# Nanobody variants against Mini-ribonuclease 3

The target was Mini-ribonuclease 3 from Eubacteriales.

Target sequence: MPQNPKQISPLTLAFLGDGVYELMVRDHLVRQHGSMPPGKLHQLCVRYVRAGAQYRAMQLLYDSLTEEEQTIFRRGRNASGMSVPKNACPTEYRYATGFEALWGYLFLKGEHQRLQQLFAQLLTLDLEGQPPPTAE

Starting nanobody, numbered sequentially rather than by an antibody scheme: EVQLVESGGGLVQPGGSLRLSCAASGFTSYNYGMSWVRQAPGKGLEWVATIYDDEDLKDYVDSVKGRFTISRDNAKKSLYLQMNSLRAEDTAVYYCARGWHGGGNFDYRGQGTLVTVSS

A model of the two together, with the target as the first chain:
Amino acid sequence: MPQNPKQISPLTLAFLGDGVYELMVRDHLVRQHGSMPPGKLHQLCVRYVRAGAQYRAMQLLYDSLTEEEQTIFRRGRNASGMSVPKNACPTEYRYATGFEALWGYLFLKGEHQRLQQLFAQLLTLDLEGQPPPTAE
Amino acid sequence: EVQLVESGGGLVQPGGSLRLSCAASGFTSYNYGMSWVRQAPGKGLEWVATIYDDEDLKDYVDSVKGRFTISRDNAKKSLYLQMNSLRAEDTAVYYCARGWHGGGNFDYRGQGTLVTVSS
Repeated sequence: MPQNPKQISPLTLAFLGDGVYELMVRDHLVRQHGSMPPGKLHQLCVRYVRAGAQYRAMQLLYDSLTEEEQTIFRRGRNASGMSVPKNACPTEYRYATGFEALWGYLFLKGEHQRLQQLFAQLLTLDLEGQPPPTAE
Repeated sequence: EVQLVESGGGLVQPGGSLRLSCAASGFTSYNYGMSWVRQAPGKGLEWVATIYDDEDLKDYVDSVKGRFTISRDNAKKSLYLQMNSLRAEDTAVYYCARGWHGGGNFDYRGQGTLVTVSS
């Protein structure tokens, strides 16, 4: 259908990227832990896929992205019409949308090696809440 | 070495205006969003507004929409909050913050500046 993933809206890219990223996380957790109660696997998965984790991942990965990848992320972060809880700060949701748009973009573009490279970098990060280092 | 320093707070009557400023130093990158948050007496922290590195992208809590304007000057490494039509419920310590995570968590936060709205 579209020959150029850049023509797809950021929210549509994020819709796809949500699934792609979650699949990669679930695949990783099953390979690392094997058989576990599904509730435990779900708890482990949430640590990666919740908006706060995706926000922190983007803070830490941003400088390793190409200019094209950064542009796709910003389109998703800046998109209008995303669902945000009333009176909550929208920052995490905006960054999460940008993160997912990037993953959907790369997936549609067929950049599977790039996705694995970024995912491998992500797995080395502390997504639990340390402030990011000041850029040098 | 990283510092955020707020200024511009004070005592003002309802309906009045104040402009808050935040001077940032020690950062080598300006690619993060900057926020104002506030803490009313005896209350938790409330997010007020965020501006992103795209200076035109801004978000506000509903209670301040149309009255407050967030802005930034990246060359001066400064963040501002223009507060108009102030109300008693706006009384709080206002903090400049970088890296708002929700739930009152930040990468960095200043010491705050007190705004009191009272007759």

All structures were predicted, and all outcomes were computed from them rather than measured.

## H101->Y

The swap H101->Y, in the nanobody's CDR3, ranked worse than the starting design, which remained the incumbent. Histidine had rested against target Y55, and tyrosine did the same. The larger ring gained no new partner, but the contacts did not explain why it fared worse.

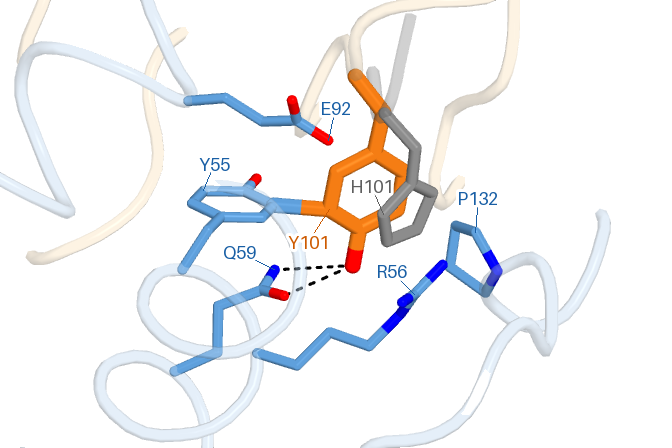
H101->Y is shown with the old side chain in gray, the new one in orange, and target residues including Y55 and E92 in blue. Throughout, dashed lines are the polar contacts of just the one model drawn; the text follows the consensus of the predictions, so the two can differ.

## D54->I

In CDR2, D54->I was computed to be strongly unfavorable. The aspartate had formed a salt bridge with target R77 and a hydrogen bond with target N78. An isoleucine side chain can make neither, which probably explains why the mutant could not be placed reliably on the target.

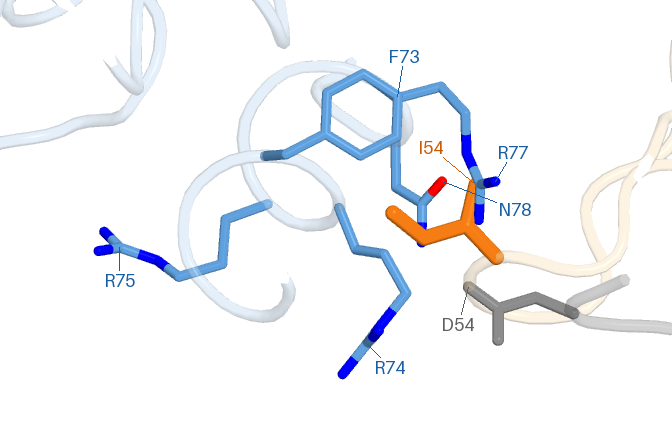
D54->I is overlaid on the incumbent's pose, near target R77 and N78.

## W100->R

The CDR3 mutant W100->R ranked worse than the incumbent. Tryptophan had lain against target C89 while making a backbone hydrogen bond to target Y55. With arginine, the binding mode was uncertain. A flexible, charged side chain may have been a poor substitute for the broad indole surface.

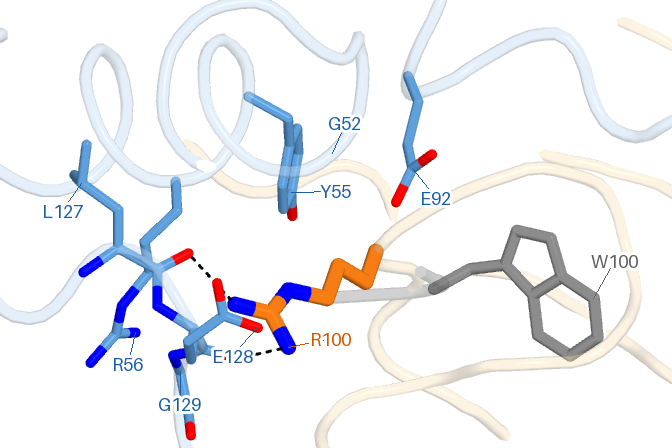
W100->R appears with target residues including Y55, R56 and E92.

## S29->E and Y52->E

Combining S29->E in CDR1 with Y52->E in CDR2 gave a mutant that ranked far worse. S29 had no persistent partner, whereas Y52 had hydrogen-bonded to target T91 and nestled against T91, R94 and Y95. No dependable pose emerged. Trading that ring for a carboxylate was the likelier cause, although neither swap was tested alone.

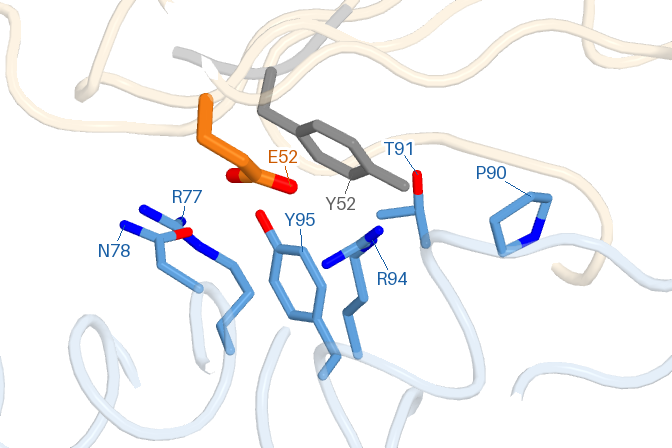
Y52->E is shown among target T91, R94 and Y95.

## Y52->H

Y52->H left the ranking about level and was not retained. Histidine still touched target T91 but gave up the hydrogen bond and the contacts with target R94 and Y95. A smaller aromatic ring apparently sufficed here, suggesting that the tyrosine hydroxyl was dispensable.

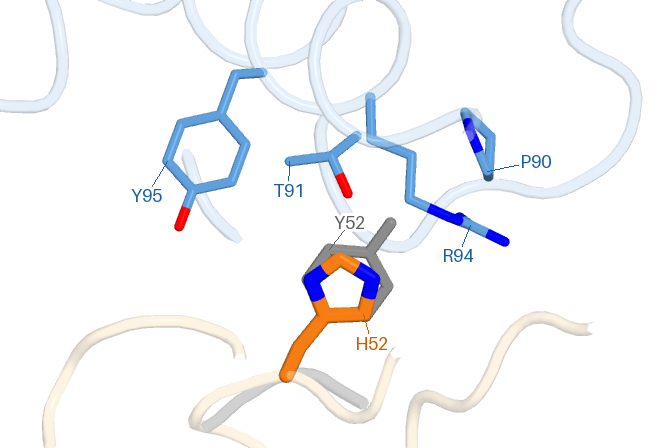
Y52->H is drawn beside target P90, T91, R94 and Y95.

## Y32->N and D59->S

The pair Y32->N in CDR1 and D59->S in CDR2 was computed to be highly unfavorable. Y32 had leaned on target Q59, while binder D59 had met target P90 and formed a salt bridge with R94. The mutant had no well-defined placement. Loss of the ring, the charge or both could have been responsible.

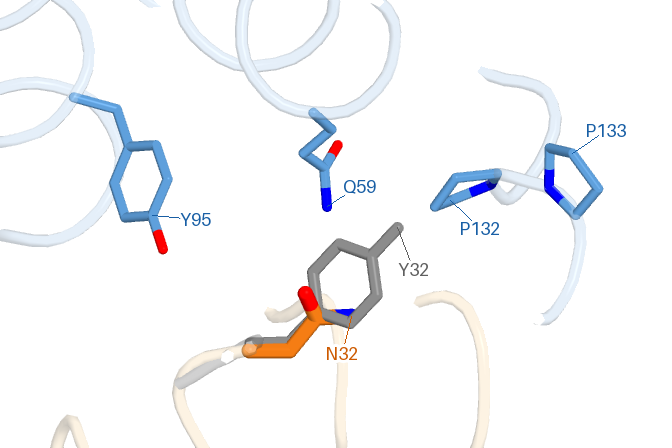
Y32->N is superimposed on the incumbent's pose, with target Q59, Y95 and P132.

## T50->P

T50->P, in CDR2, ranked far worse. Threonine had only grazed target C89 and T91, yet the mutant yielded no reliable complex. Such light contacts hardly accounted for the result. Proline lacks an amide hydrogen and restricts the backbone, so it may have distorted the strand leading to binder Y52.

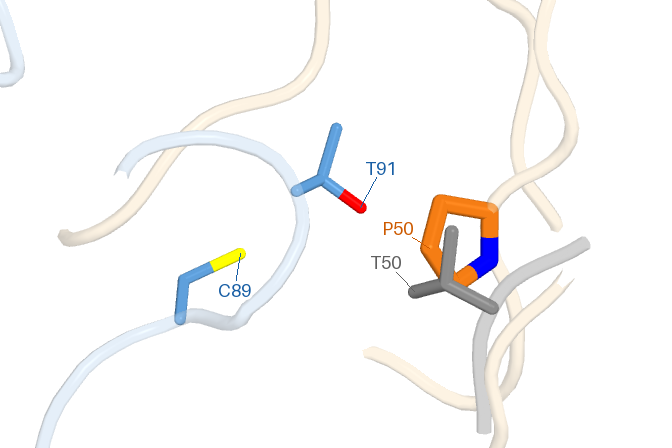
T50->P is shown next to target C89 and T91.

## Y52->R

The CDR2 swap Y52->R was computed to be strongly unfavorable. Tyrosine's fit against target T91, R94 and Y95 gave way to an uncertain pose. Repulsion from R94 may have contributed. Since histidine was tolerated and the glutamate-containing mutant was not, a preference for a largely neutral ring was the broader inference.

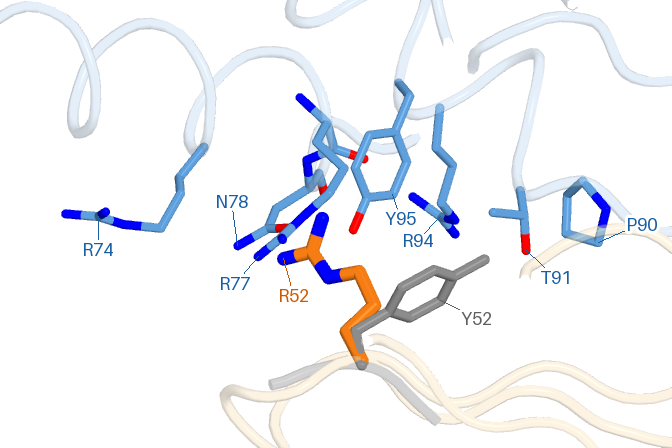
Y52->R is laid onto the incumbent's pose, near target R77, T91, R94 and Y95.

## D59->K

Reversing a CDR2 charge with D59->K produced a far worse ranking. Aspartate had paired with target R94 and lain against P90, and no trustworthy pose was obtained with lysine. The swap presumably turned an attraction to R94 into a repulsion.

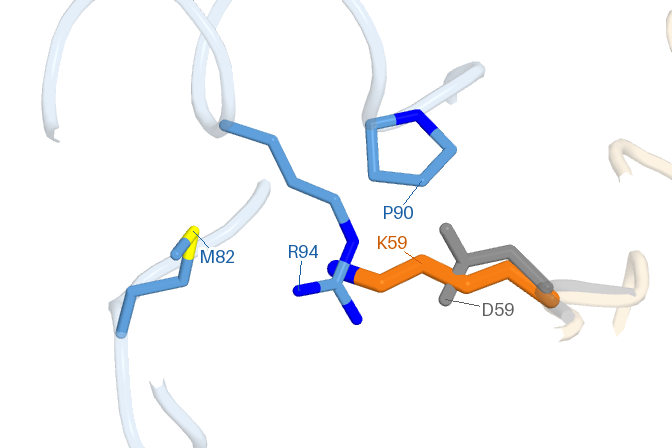
D59->K is overlaid on the incumbent's pose, with target M82, P90 and R94.

## H101->T

The CDR3 mutant H101->T ranked better and became the incumbent. Where histidine had engaged only target Y55, threonine contacted Y55, T91 and E92 and hydrogen-bonded to E92. Binder F106 also gained a contact with target P131. A compact side chain bearing a hydroxyl seemed to suit this spot better than the ring of either histidine or tyrosine.

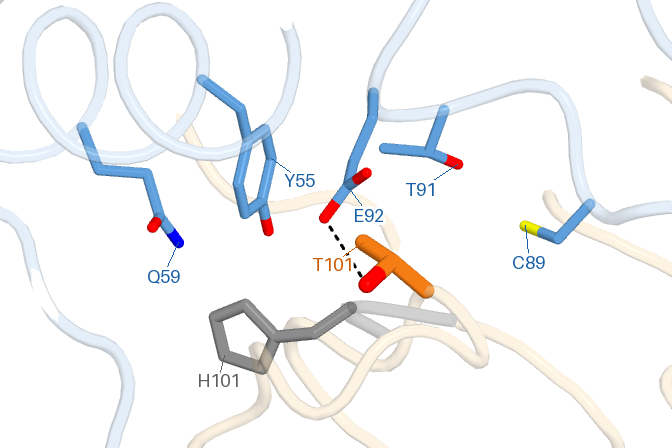
H101->T appears with target residues including Y55, T91 and E92.

## D59->Y

Added to the incumbent carrying T101, D59->Y ranked far worse. It removed the CDR2 carboxylate that had sat against target P90 and paired with R94, and the resulting pose was unreliable. An aromatic ring can stack on proline or arginine, but that apparently could not replace the salt bridge.

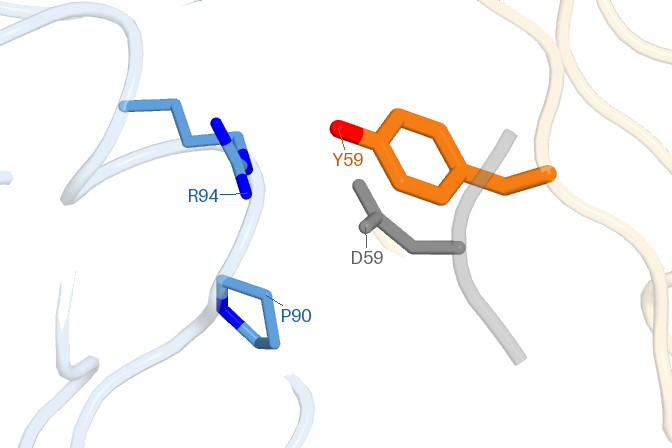
D59->Y is drawn with target P90 and R94.

## Y30->N

Y30->N in CDR1 was computed to be roughly neutral, and the incumbent stood. Neither residue made a lasting contact with the target, consistent with a peripheral position. The contact between binder F106 and target P131 disappeared without evident cost, suggesting that it contributed little.

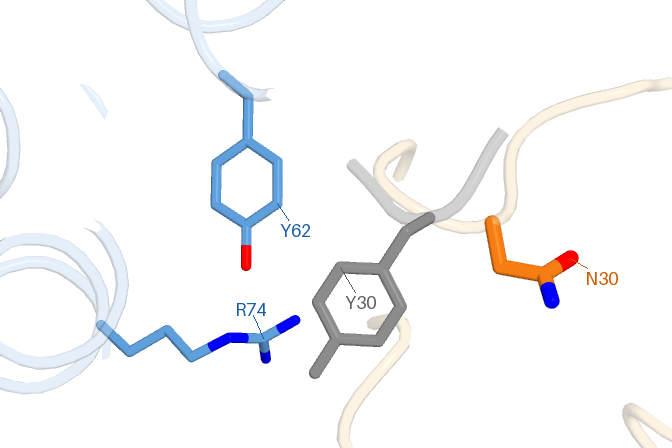
Y30->N is shown with target Y62 and R74.

## D107->Y

The CDR3 swap D107->Y was computed to be favorable and was carried forward with T101. In the incumbent, aspartate had only brushed target R56 and Q59. Tyrosine found no consistent partner, and a backbone hydrogen bond from binder G99 to target Y55 was lost. The contacts therefore left the improvement unexplained.

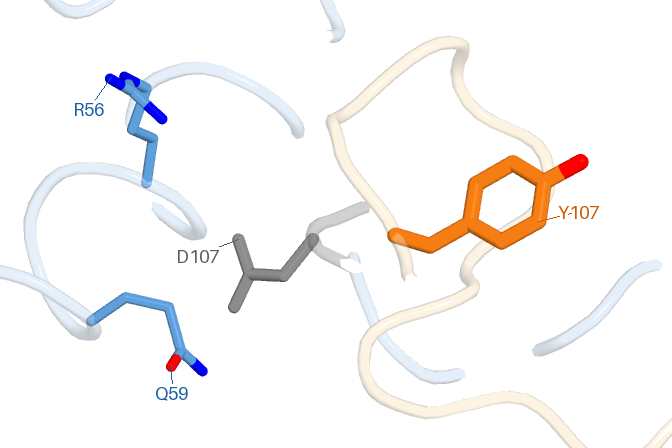
D107->Y is pictured with target R56 and Q59.

## N31->R and G33->P

Together, the CDR1 swaps N31->R and G33->P ranked better, and both entered the incumbent. Arginine kept asparagine's contact with target Y62 and added a hydrogen bond to the backbone of target Q59. Glycine had scarcely reached target Y95, whereas proline settled against T91. Binder N105 also gained a hydrogen bond to the backbone of target G52. Arginine's reach and proline's stiffening of the loop may both have helped, but their effects were not separated.

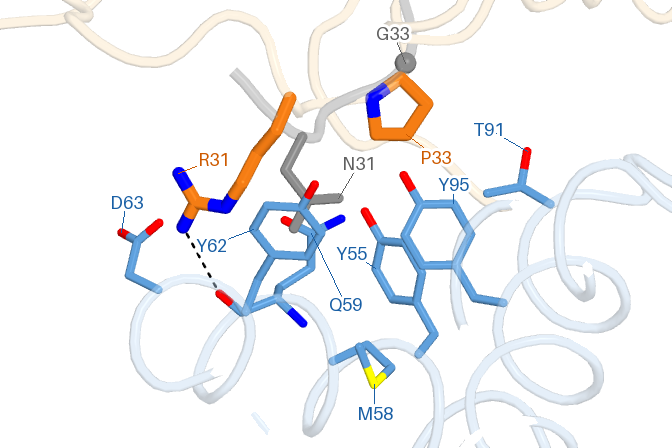
N31->R and G33->P are shown among target Q59, Y62, T91 and Y95.

## D59->N

D59->N, in CDR2, ranked far worse than the updated incumbent. Aspartate had still contacted target P90 and R94, while the mutant could not be positioned with confidence. Because asparagine is nearly the same size but uncharged, this was the clearest sign that the negative charge itself mattered.

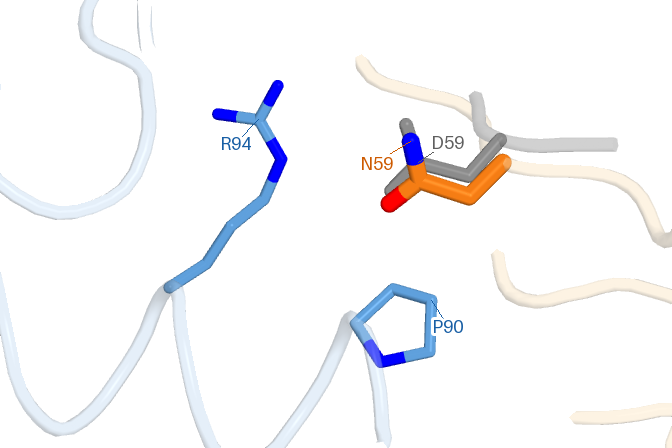
D59->N appears beside target P90 and R94.

## Y32->S

The CDR1 swap Y32->S was computed to be highly unfavorable. Tyrosine had rested on target Q59; with serine, the nanobody shifted and S32 hydrogen-bonded to target E136. Binder R98 gained a salt bridge to E136 and W100 came against target Y55, but T101 lost its packing on target Y55 and T91 and its hydrogen bond to E92. The ring at position 32 thus seemed to support an orientation whose loss the new contacts could not offset.

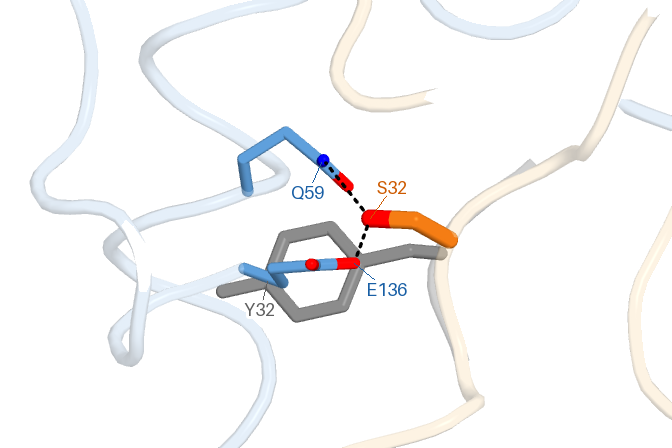
Y32->S is drawn with target Q59 and E136.

## R31->S and D59->N

The mutant combining R31->S in CDR1 with D59->N in CDR2 ranked far worse. Serine lost the hydrogen bond to the target Q59 backbone and only skimmed Y62. Binder N59 stayed against target P90 but offered R94 a hydrogen bond in place of a salt bridge. Elsewhere, binder N105 parted from target G52 and Y55, and F106 from P131. D59->N alone had already been very unfavorable, so the cost of R31->S could not be judged.

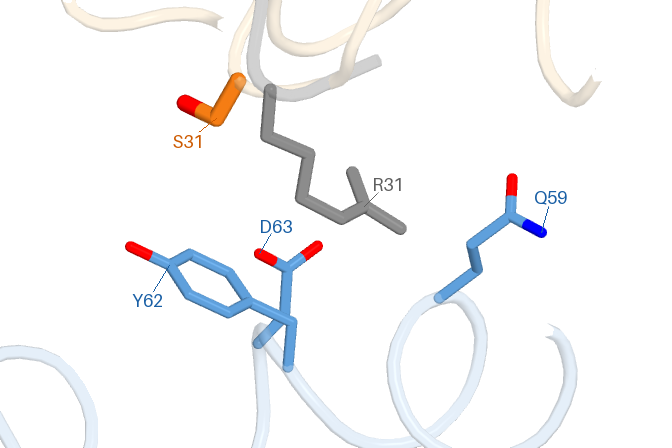
R31->S is shown near target Q59, Y62 and D63.

## R31->F and T101->A

Pairing R31->F in CDR1 with T101->A in CDR3 gave a worse ranking, and the incumbent was kept. In a shifted pose, phenylalanine contacted target Q59, Y62, F73 and Y95 and made a backbone hydrogen bond to Y95, but arginine's bond to Q59 was gone. Alanine still met target Y55 and T91 but no longer engaged E92.

Binder P33 and Y108 picked up target Y55 and P133, respectively, while N105 lost its hydrogen bonds to target G52 and E92. The added packing apparently did not repay the lost polar contacts, though neither swap could be blamed individually.

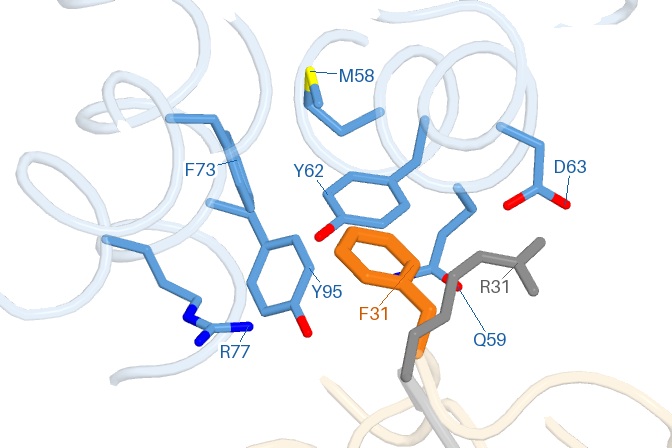
R31->F appears among target Q59, Y62, F73 and Y95.

## N31->R, G33->P, H101->T and D107->Y combined

The best design overall carried these four swaps. It ranked far better than the starting nanobody, and its interface was predicted with confidence.

Best sequence: EVQLVESGGGLVQPGGSLRLSCAASGFTSYRYPMSWVRQAPGKGLEWVATIYDDEDLKDYVDSVKGRFTISRDNAKKSLYLQMNSLRAEDTAVYYCARGWTGGGNFYYRGQGTLVTVSS

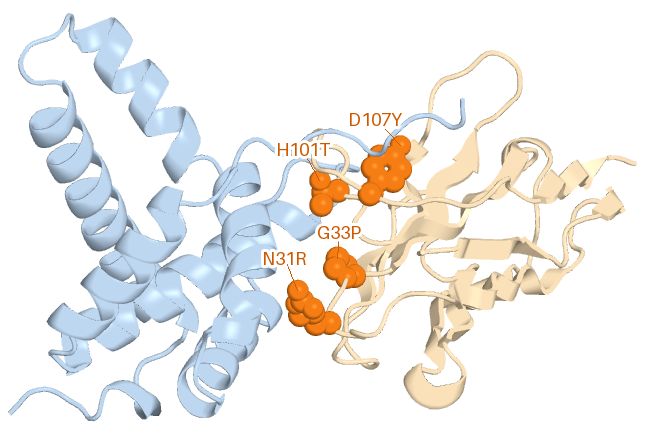
The whole complex is shown with the target in pale blue, the nanobody in pale orange, and the side chains that differ from the start as orange spheres.

## What the predictions favored

In CDR2, the predictions favored acidic side chains facing the target's basic and polar patch of R77, N78 and R94. Every mutant that replaced binder D59 ranked far worse. Position 54 preferred aspartate to isoleucine; in the best design it hydrogen-bonded to target N78, while binder D53 paired with R77. Position 52 suited a ring, either tyrosine or histidine, against target T91.

In CDR1, the preferred arrangement was tyrosine at 32 against target Q59, flanked by the pair R31 and P33. In CDR3, it was tryptophan at 100 against target C89 and a small hydrogen-bonding residue at 101, where threonine reached target Y55, T91 and E92. Tyrosine was also preferred to aspartate at 107, for no clear structural reason. Framework residues W47, V61 and D62 met the target's N87 to P90 segment but were never varied.

The predictions argued against neutralizing or reversing the charge at binder position 59, putting a hydrophobic residue at 54, introducing proline at 50, placing charged side chains at 52 or 100, shrinking residue 32, or installing a bulky ring at 101. Mutants that gained contacts while shifting the pose and losing hydrogen bonds to target E92 ranked below the incumbent.